# Fitting a nanobody to a charged strand surface

Exposed β-strands pose a mixed chemical problem: a binder must line up with backbone hydrogen-bonding groups while accommodating both charged and hydrophobic side chains. The target here, gamma-butyrobetaine dioxygenase from Planctomycetota, presents such a surface to a 124-residue nanobody. All structures and binding outcomes below are computed, and none has been measured.

Target sequence: MAFAPEKIRALREEGVFEIVWNEKRTSRYPFKFLRCECPCAACVNEFTGERMLDPATVPEDIDPTEVGFSGNYALKIKWSDGHHTGLYSWDHLERLANHLEKVNTGPVE

Starting nanobody: QVQLVESGGGLVQPGGSLRLSCAASGFTFDEYYINWVRQPPGKGLEWVSGIDEDGNLKTYADSVEGRFTIIRDNDKKMVYLQMTSLKTEDTAVYYCARERELVIYPRNPGFEVEGQGTQVTVSS

Co-folded model of the target and the binder:
């Protein structure tokens, strides 16, 4: 069970959410990435786990318009495309952070 | 001479409404995010709501979501907190605070307040 982070920053000029889990771990989530990873039933088939959302339909300039919480275990995010049904649990966000770290760990230069 | 002056508090019954105001001066207002924080009697500060520099991103604590609305007017250098469906647990001194970034504290807020705050008391 992941616990709540120390702080969350919405860095709109950079287009990322930044989550400070603790002194040693900070994760950055591009807005479009996070929108495309929405776990709600409209975006993921609840029976098969298949991603229903086509990333091409999400604008490159997607922004959050409202951020709240569901208890102390999840973020609720409304997006500029009107989507508002996603609950991003701390466990889900941590899994996404692990994924992003794998994709981004290799030097590409 | 950064100043943030809170006003609009008062005594209301449960279920009532109030609108708090935060008047800003002494800094470039439209470059800052503004948060409302509150201090319930005998307790530490709680984060309540935040709004980014142009008003396009708003944030709310779980305890106030759906009941409170944060609004800013950059021309008047004002931020407001429209409170509805007030509960006794909303009783607190309310402060506004500025930040250069929108920061949400899911656990313990690290806000520094600069104003005197405005008292909201929700009681039968």
């Amino acid at each position: 069970m992941a616990f709540a982070p120390e702080k969350i920053r919405a860095l709109r000029e950079e287009g990322v959410f930044e989550i400070v889990w603790n002194e040693k771990r900070t994760s950055r989530y591009p807005f479009k990435f996070l929108r495309c990873e929405c776990p709600c039933a409209a975006c993921v088939n609840e029976f098969t786990g298949e991603r229903m959302l086509d990333p091409a339909t999400v604008p490159e300039d997607i922004d959050p318009t409202e951020v709240g919480f569901s208890g102390n275990y999840a973020l609720k995010i409304k997006w500029s495309d009107g989507h508002h049904t996603g609950l991003y649990s701390w466990d889900h966000l941590e899994r996404l952070a692990n994924h992003l770290e794998k994709v981004n760990t290799g030097p590409v230069e | 001479q950064v100043q943030l002056v809170e006003s609009g508090g008062g005594l209301v019954q449960p279920g009532g409404s109030l609108r708090l105001s935060c008047a800003a001066s002494g800094f470039t207002f439209d470059e800052y995010y503004i948060n409302w924080v509150r201090q319930p009697p005998g307790k530490g500060l709680e984060w309540v709501s935040g709004i980014d520099e142009d008003g396009n991103l708003k944030t709310y604590a779980d305890s106030v979501e759906g009941r409170f609305t944060i609004i800013r007017d950059n021309d008047k250098k004002m931020v407001y907190l429209q409170m509805t469906s007030l509960k006794t647990e909303d009783t607190a001194v309310y402060y506004c605070a500025r930040e250069r970034e929108l920061v949400i504290y899911p656990r313990n807020p690290g806000f520094e307040v600069e104003g005197q705050g405005t008292q909201v008391t929700v009681s039968s």

Numbering runs sequentially along each chain, with no antibody scheme. Target residues are always labelled as such, and all others belong to the binder.

In the starting model, Lys58 and Tyr60 make backbone hydrogen bonds along target Thr65 to Val67, while Leu102 and Ile104 do the same with target Ala10 and Ile8. This design is the first running best, and each step mutates whichever design holds that place.

## 1. D52E and L57Y

Under D52E and L57Y, predicted binding is far worse. Beforehand, Asp52 forms a salt bridge with target Arg12, and Leu57 rests against target Arg12, Pro64, Thr65 and Glu66. The variant cannot be placed reliably on the target. Larger side chains may crowd this patch, though either mutation could be responsible. Both are discarded.

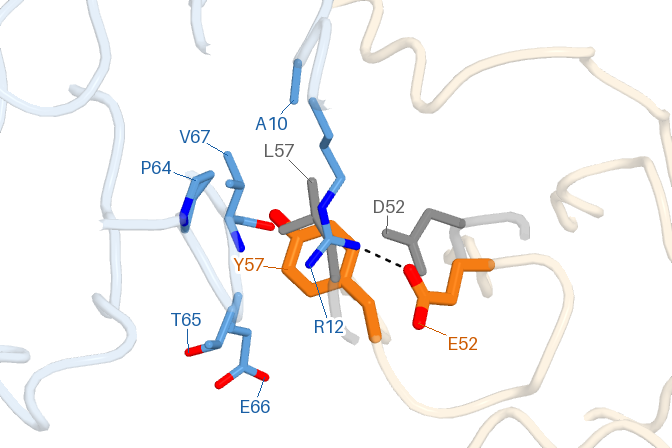
L57Y and D52E, with old side chains in gray, new ones in orange, and target residues including Arg12, Pro64 and Glu66 in blue. Only one of the repeated predictions is pictured each time, with dashes for its possible hydrogen bonds; the text follows the consensus of the predictions, so the two can differ.

## 2. N56G and L102S

As a result of N56G and L102S, predicted affinity increases. Position 56 only grazes the target before and after, Ser102 keeps the backbone hydrogen bond to target Ala10, and Thr59 loses contact with target Val67. These contacts do not explain the gain, although serine may suit a position that binds through its backbone. Both mutations carry forward.

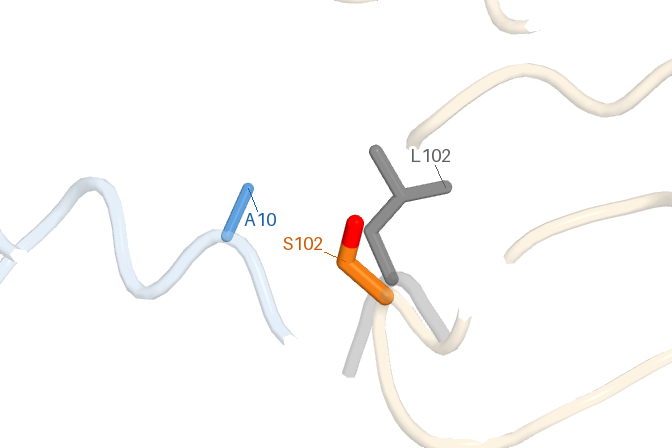
L102S beside target Ala10.

## 3. D54E and I104L

The D54E and I104L variant looks, in the model, like a worse binder than the running best. Glu54 loses the salt bridge that Asp54 makes with target Arg12, whereas Leu104 retains isoleucine's contacts with target Ile8, Val67 and Phe69. The longer acid may be poorly positioned, but leucine's different branching could also matter. Neither is kept.

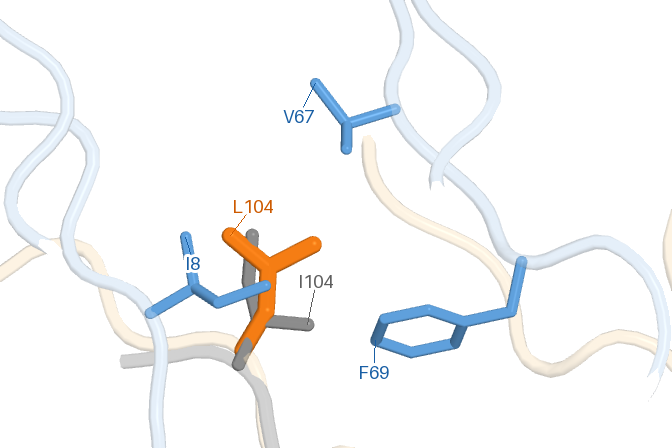
I104L with target Ile8, Val67 and Phe69.

## 4. K58H

With K58H, this binder is predicted to grip the target less well. Both residues make the same backbone hydrogen bonds with target Thr65 and Val67, so the contacts leave the decline unexplained. Lys58 stays.

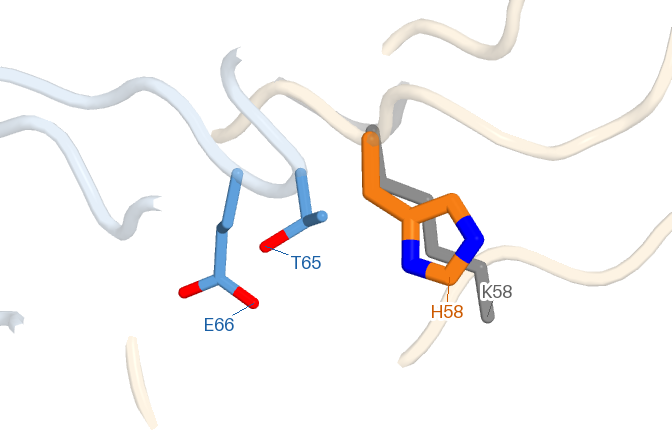
K58H alongside target Thr65 and Glu66.

## 5. L57H and I104T

For L57H and I104T, the direction of predicted binding is sharply downward. Leu57 normally covers target Arg12 and Pro64 to Glu66, while Ile104 meets a hydrophobic cluster around target Ile8. The variant has no dependable binding arrangement. More polar side chains plausibly weaken packing at one or both sites, and the pair is dropped.

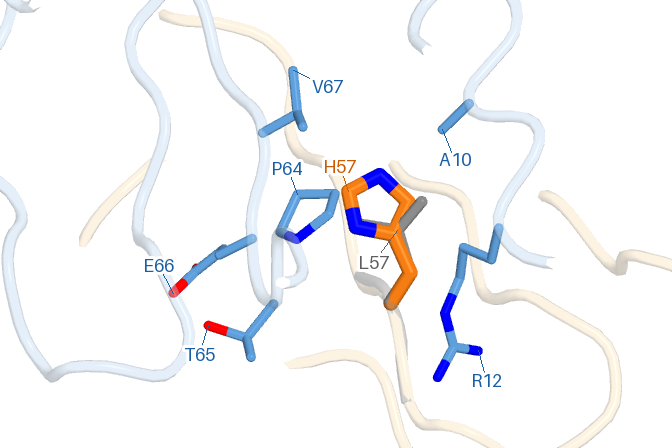
L57H, laid onto the earlier design's pose, near target Arg12, Pro64, Thr65 and Glu66.

## 6. E31D and E101I

The E31D and E101I variant, set against the running best, is a weaker predicted binder. Position 31 has no lasting target contact in either form. Ile101 cannot replace the salt bridge from Glu101 to target Arg9, and neighbouring Ser102 loses its backbone bond to target Ala10. This suggests a cost at position 101 without isolating it. Both glutamates remain.

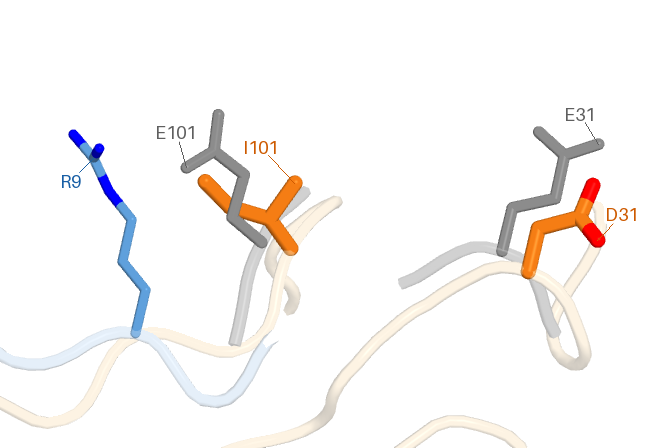
E101I and E31D, shown with target Arg9.

## 7. L57I

Under L57I, modelled binding is worse. Isoleucine still touches target Arg12 and Pro64 but loses leucine's contacts with target Thr65 and Glu66. The two side chains are equal in size and similarly hydrophobic, so shape is the likely cause: branching closer to the backbone seems to cover less of this patch. Leu57 stays.

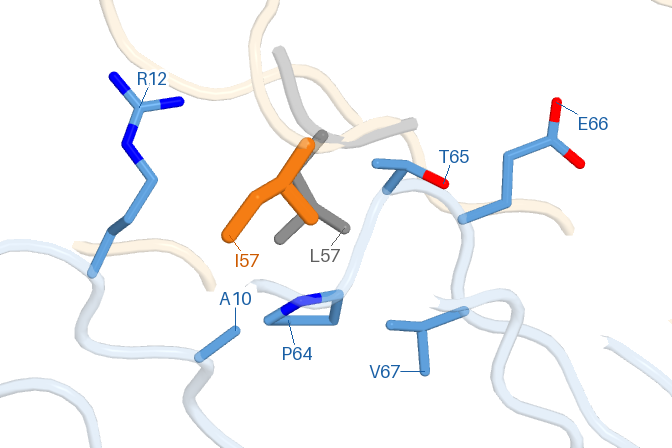
L57I among target Arg12, Pro64, Thr65 and Glu66.

## 8. G56E and L57Y

As a result of G56E and L57Y, computed affinity falls steeply. Gly56 lies at the fringe of the patch that Leu57 occupies, and replacing both leaves no trustworthy pose. Tyrosine may be too bulky, or glutamate may remove useful backbone freedom. The running best is unchanged.

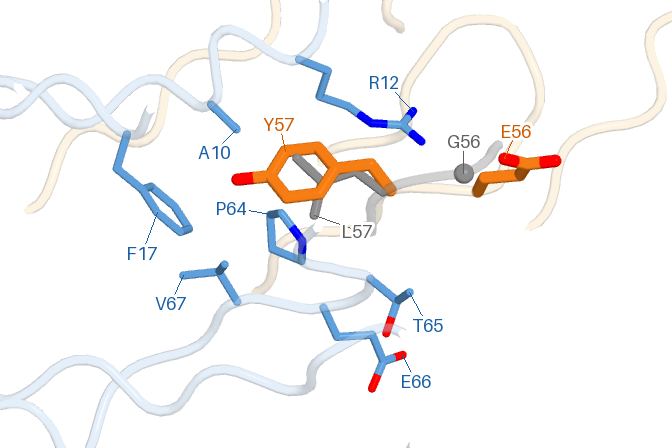
L57Y and G56E near target Arg12, Phe17 and Pro64 to Val67.

## 9. I104V and R107K

The I104V and R107K variant is predicted to bind neither better nor worse than the running best. The smaller Val104 holds on to target Ile8 but no longer reaches target Val67 or Phe69. Lys107 trades arginine's hydrogen bond to the target Ala4 backbone for packing against target Pro5 and Glu6, plus a salt bridge and backbone bond to the latter.

Elsewhere, Thr59 regains target Val67 and Pro106 loses target Ile8. Gains and losses may cancel, and the pair is not adopted.

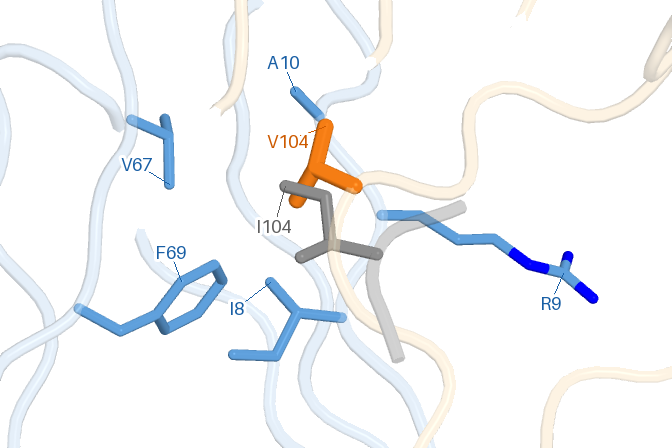
I104V with target Ile8, Val67 and Phe69.

## 10. I104Y and Y105D

With I104Y and Y105D, the binder is expected to grip the target far more weakly. Ile104 starts in the hydrophobic cluster and Tyr105 against target Lys7, but the variant's placement is too uncertain to assign contacts. Crowding at 104 and loss of aromatic packing at 105 are both plausible. Neither mutation is retained.

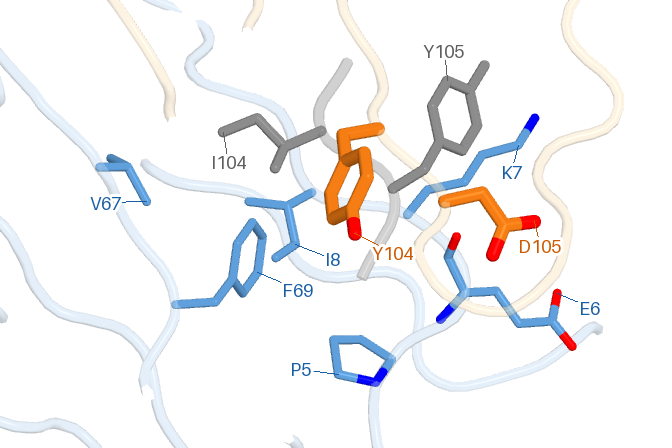
I104Y and Y105D near target Lys7, Ile8, Val67 and Phe69.

## 11. Y33F

For Y33F, predicted binding moves in no clear direction. Neither ring makes a persistent target contact, which probably explains why removing the hydroxyl matters little. The running best keeps Tyr33.

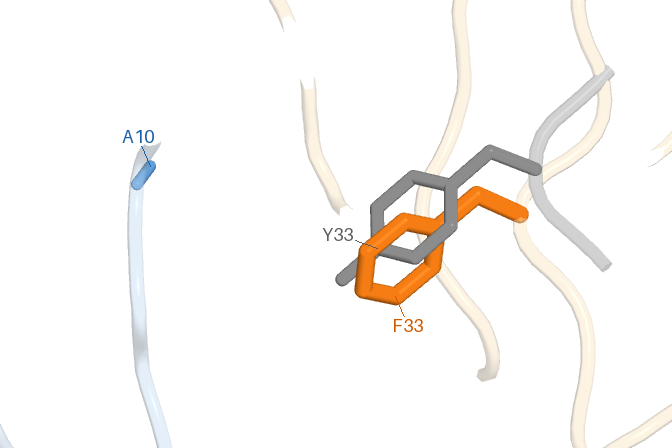
Y33F, shown with target Ala10.

## 12. D52S

The D52S variant, set against the running best, is a stronger predicted binder. A hydrogen bond replaces the salt bridge to target Arg12, and the gain comes despite Glu53 approaching the like-charged target Glu13. Asp54 already pairs with that arginine, so a second carboxylate may cost more in lost hydration than it returns. Ser52 carries forward.

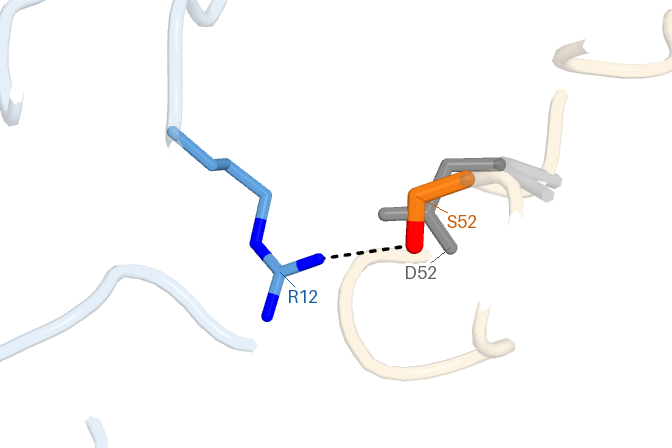
D52S beside target Arg12.

## 13. L57I and Y105E

Under L57I and Y105E, predicted binding is much worse, and no reliable complex emerges. L57I alone sheds contacts with target Thr65 and Glu66 in step 7. Exchanging the Tyr105 ring for a charged group may add to that cost, although the background now also contains Ser52. Both mutations are set aside.

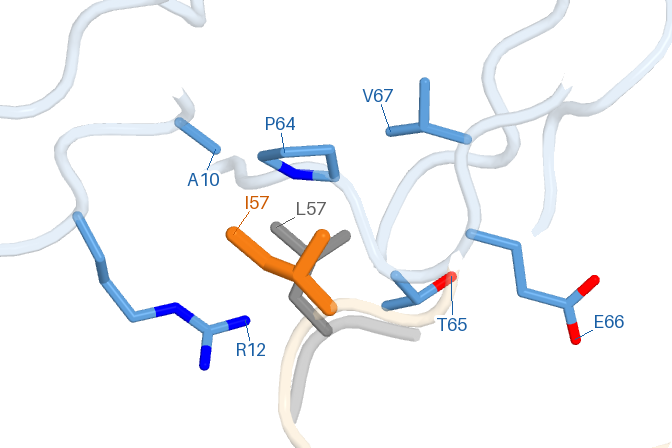
L57I near target Ala10, Arg12 and Pro64 to Val67.

## 14. I104W and P106Y

As a result of I104W and P106Y, modelled affinity decreases greatly. Trp104 keeps isoleucine's contacts and adds target Ala10. Tyr106 gives up proline's packing against target Pro5, Lys7 and Ile8, keeps target Phe69, and forms hydrogen bonds with target Glu6, Gly71 and Asn72. Val103 shifts from target Lys7 to target Arg9.

New contacts need not mean a better fit: large rings and the loss of a rigid proline may distort the loop. The pair is dropped.

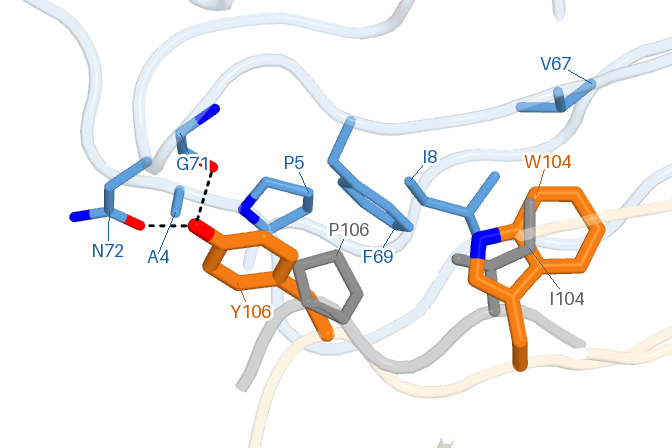
P106Y and I104W with target Pro5, Ile8, Phe69, Gly71 and Asn72.

## 15. P109A and G110D

The P109A and G110D variant looks, by prediction, like a better binder than the running best. Neither position steadily touches the target before or after, yet nearby contacts change. Glu101 gains a hydrogen bond involving backbone with target Arg9, and Ile104 picks up target Ala10 and Phe17 while leaving target Phe69. Pro106 loses target Pro5, and Glu53 no longer sits near target Glu13.

Proline and glycine strongly influence backbone shape, so replacing them may reseat the loop. Both mutations carry forward.

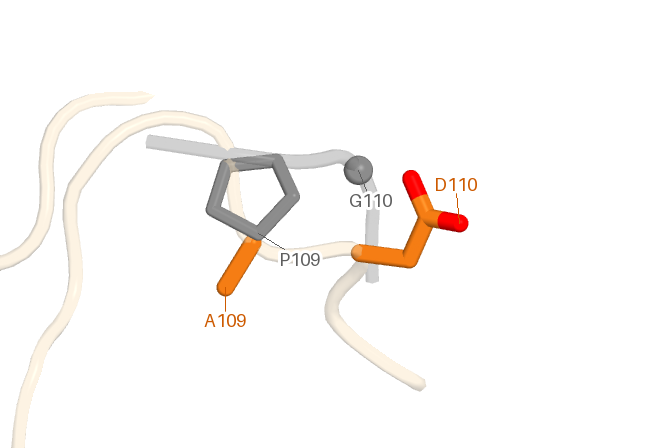
G110D and P109A, with no target residue close enough to be drawn.

## 16. E101W and I104Y

With E101W and I104Y, the predicted grip is far weaker. In the running best, Glu101 now forms a salt bridge with target Lys7, and Ile104 nestles among target Ile8, Ala10, Phe17 and Val67. The variant finds no convincing position, perhaps because of lost charge pairing, excess bulk or both. It is discarded.

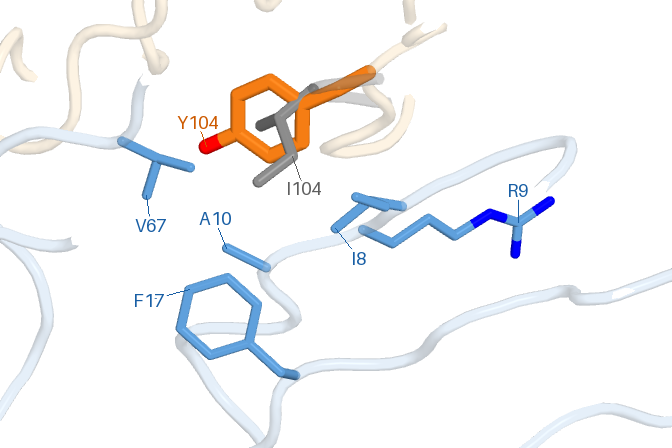
I104Y among target Ile8, Ala10, Phe17 and Val67.

## What this target wants from a binder

The best design overall carries D52S, N56G, L102S, P109A and G110D. Its predicted binding is far better than the start's, with moderate confidence in the modelled interface.

Final nanobody: QVQLVESGGGLVQPGGSLRLSCAASGFTFDEYYINWVRQPPGKGLEWVSGISEDGGLKTYADSVEGRFTIIRDNDKKMVYLQMTSLKTEDTAVYYCARERESVIYPRNADFEVEGQGTQVTVSS

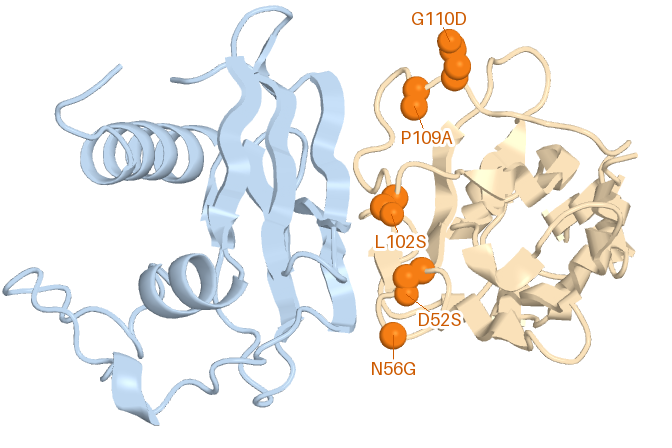
The whole final complex, with the target in pale blue, the binder in pale orange, and side chains that differ from the start as orange spheres.

The predictions favor backbone pairing with both target strands, through Lys58 and Tyr60 on one side and Ser102, Ile104 and Tyr105 on the other. Packing appears best served by leucine at 57, a compact aliphatic residue at 104, and an aromatic ring at 105, which finally lies against target Pro5, Ile8 and Phe69. Trp47 and Asp62 also touch target Phe69.

Around this core, Asp54, Glu65 and Glu101 pair with target Arg12, Lys76 and Lys7, respectively. More acid is not always favored, since serine outranks aspartate at 52. Gly56 with Ser102, and Ala109 with Asp110, are supported only as pairs.

The predictions argue against isoleucine at 57 and histidine at 58. Less directly, because the evidence comes from paired mutations, they also discourage aromatic or polar residues at 57 and 104, acids at 105, a bulky ring at 106, a longer acid at 54, and removing the charge at 101.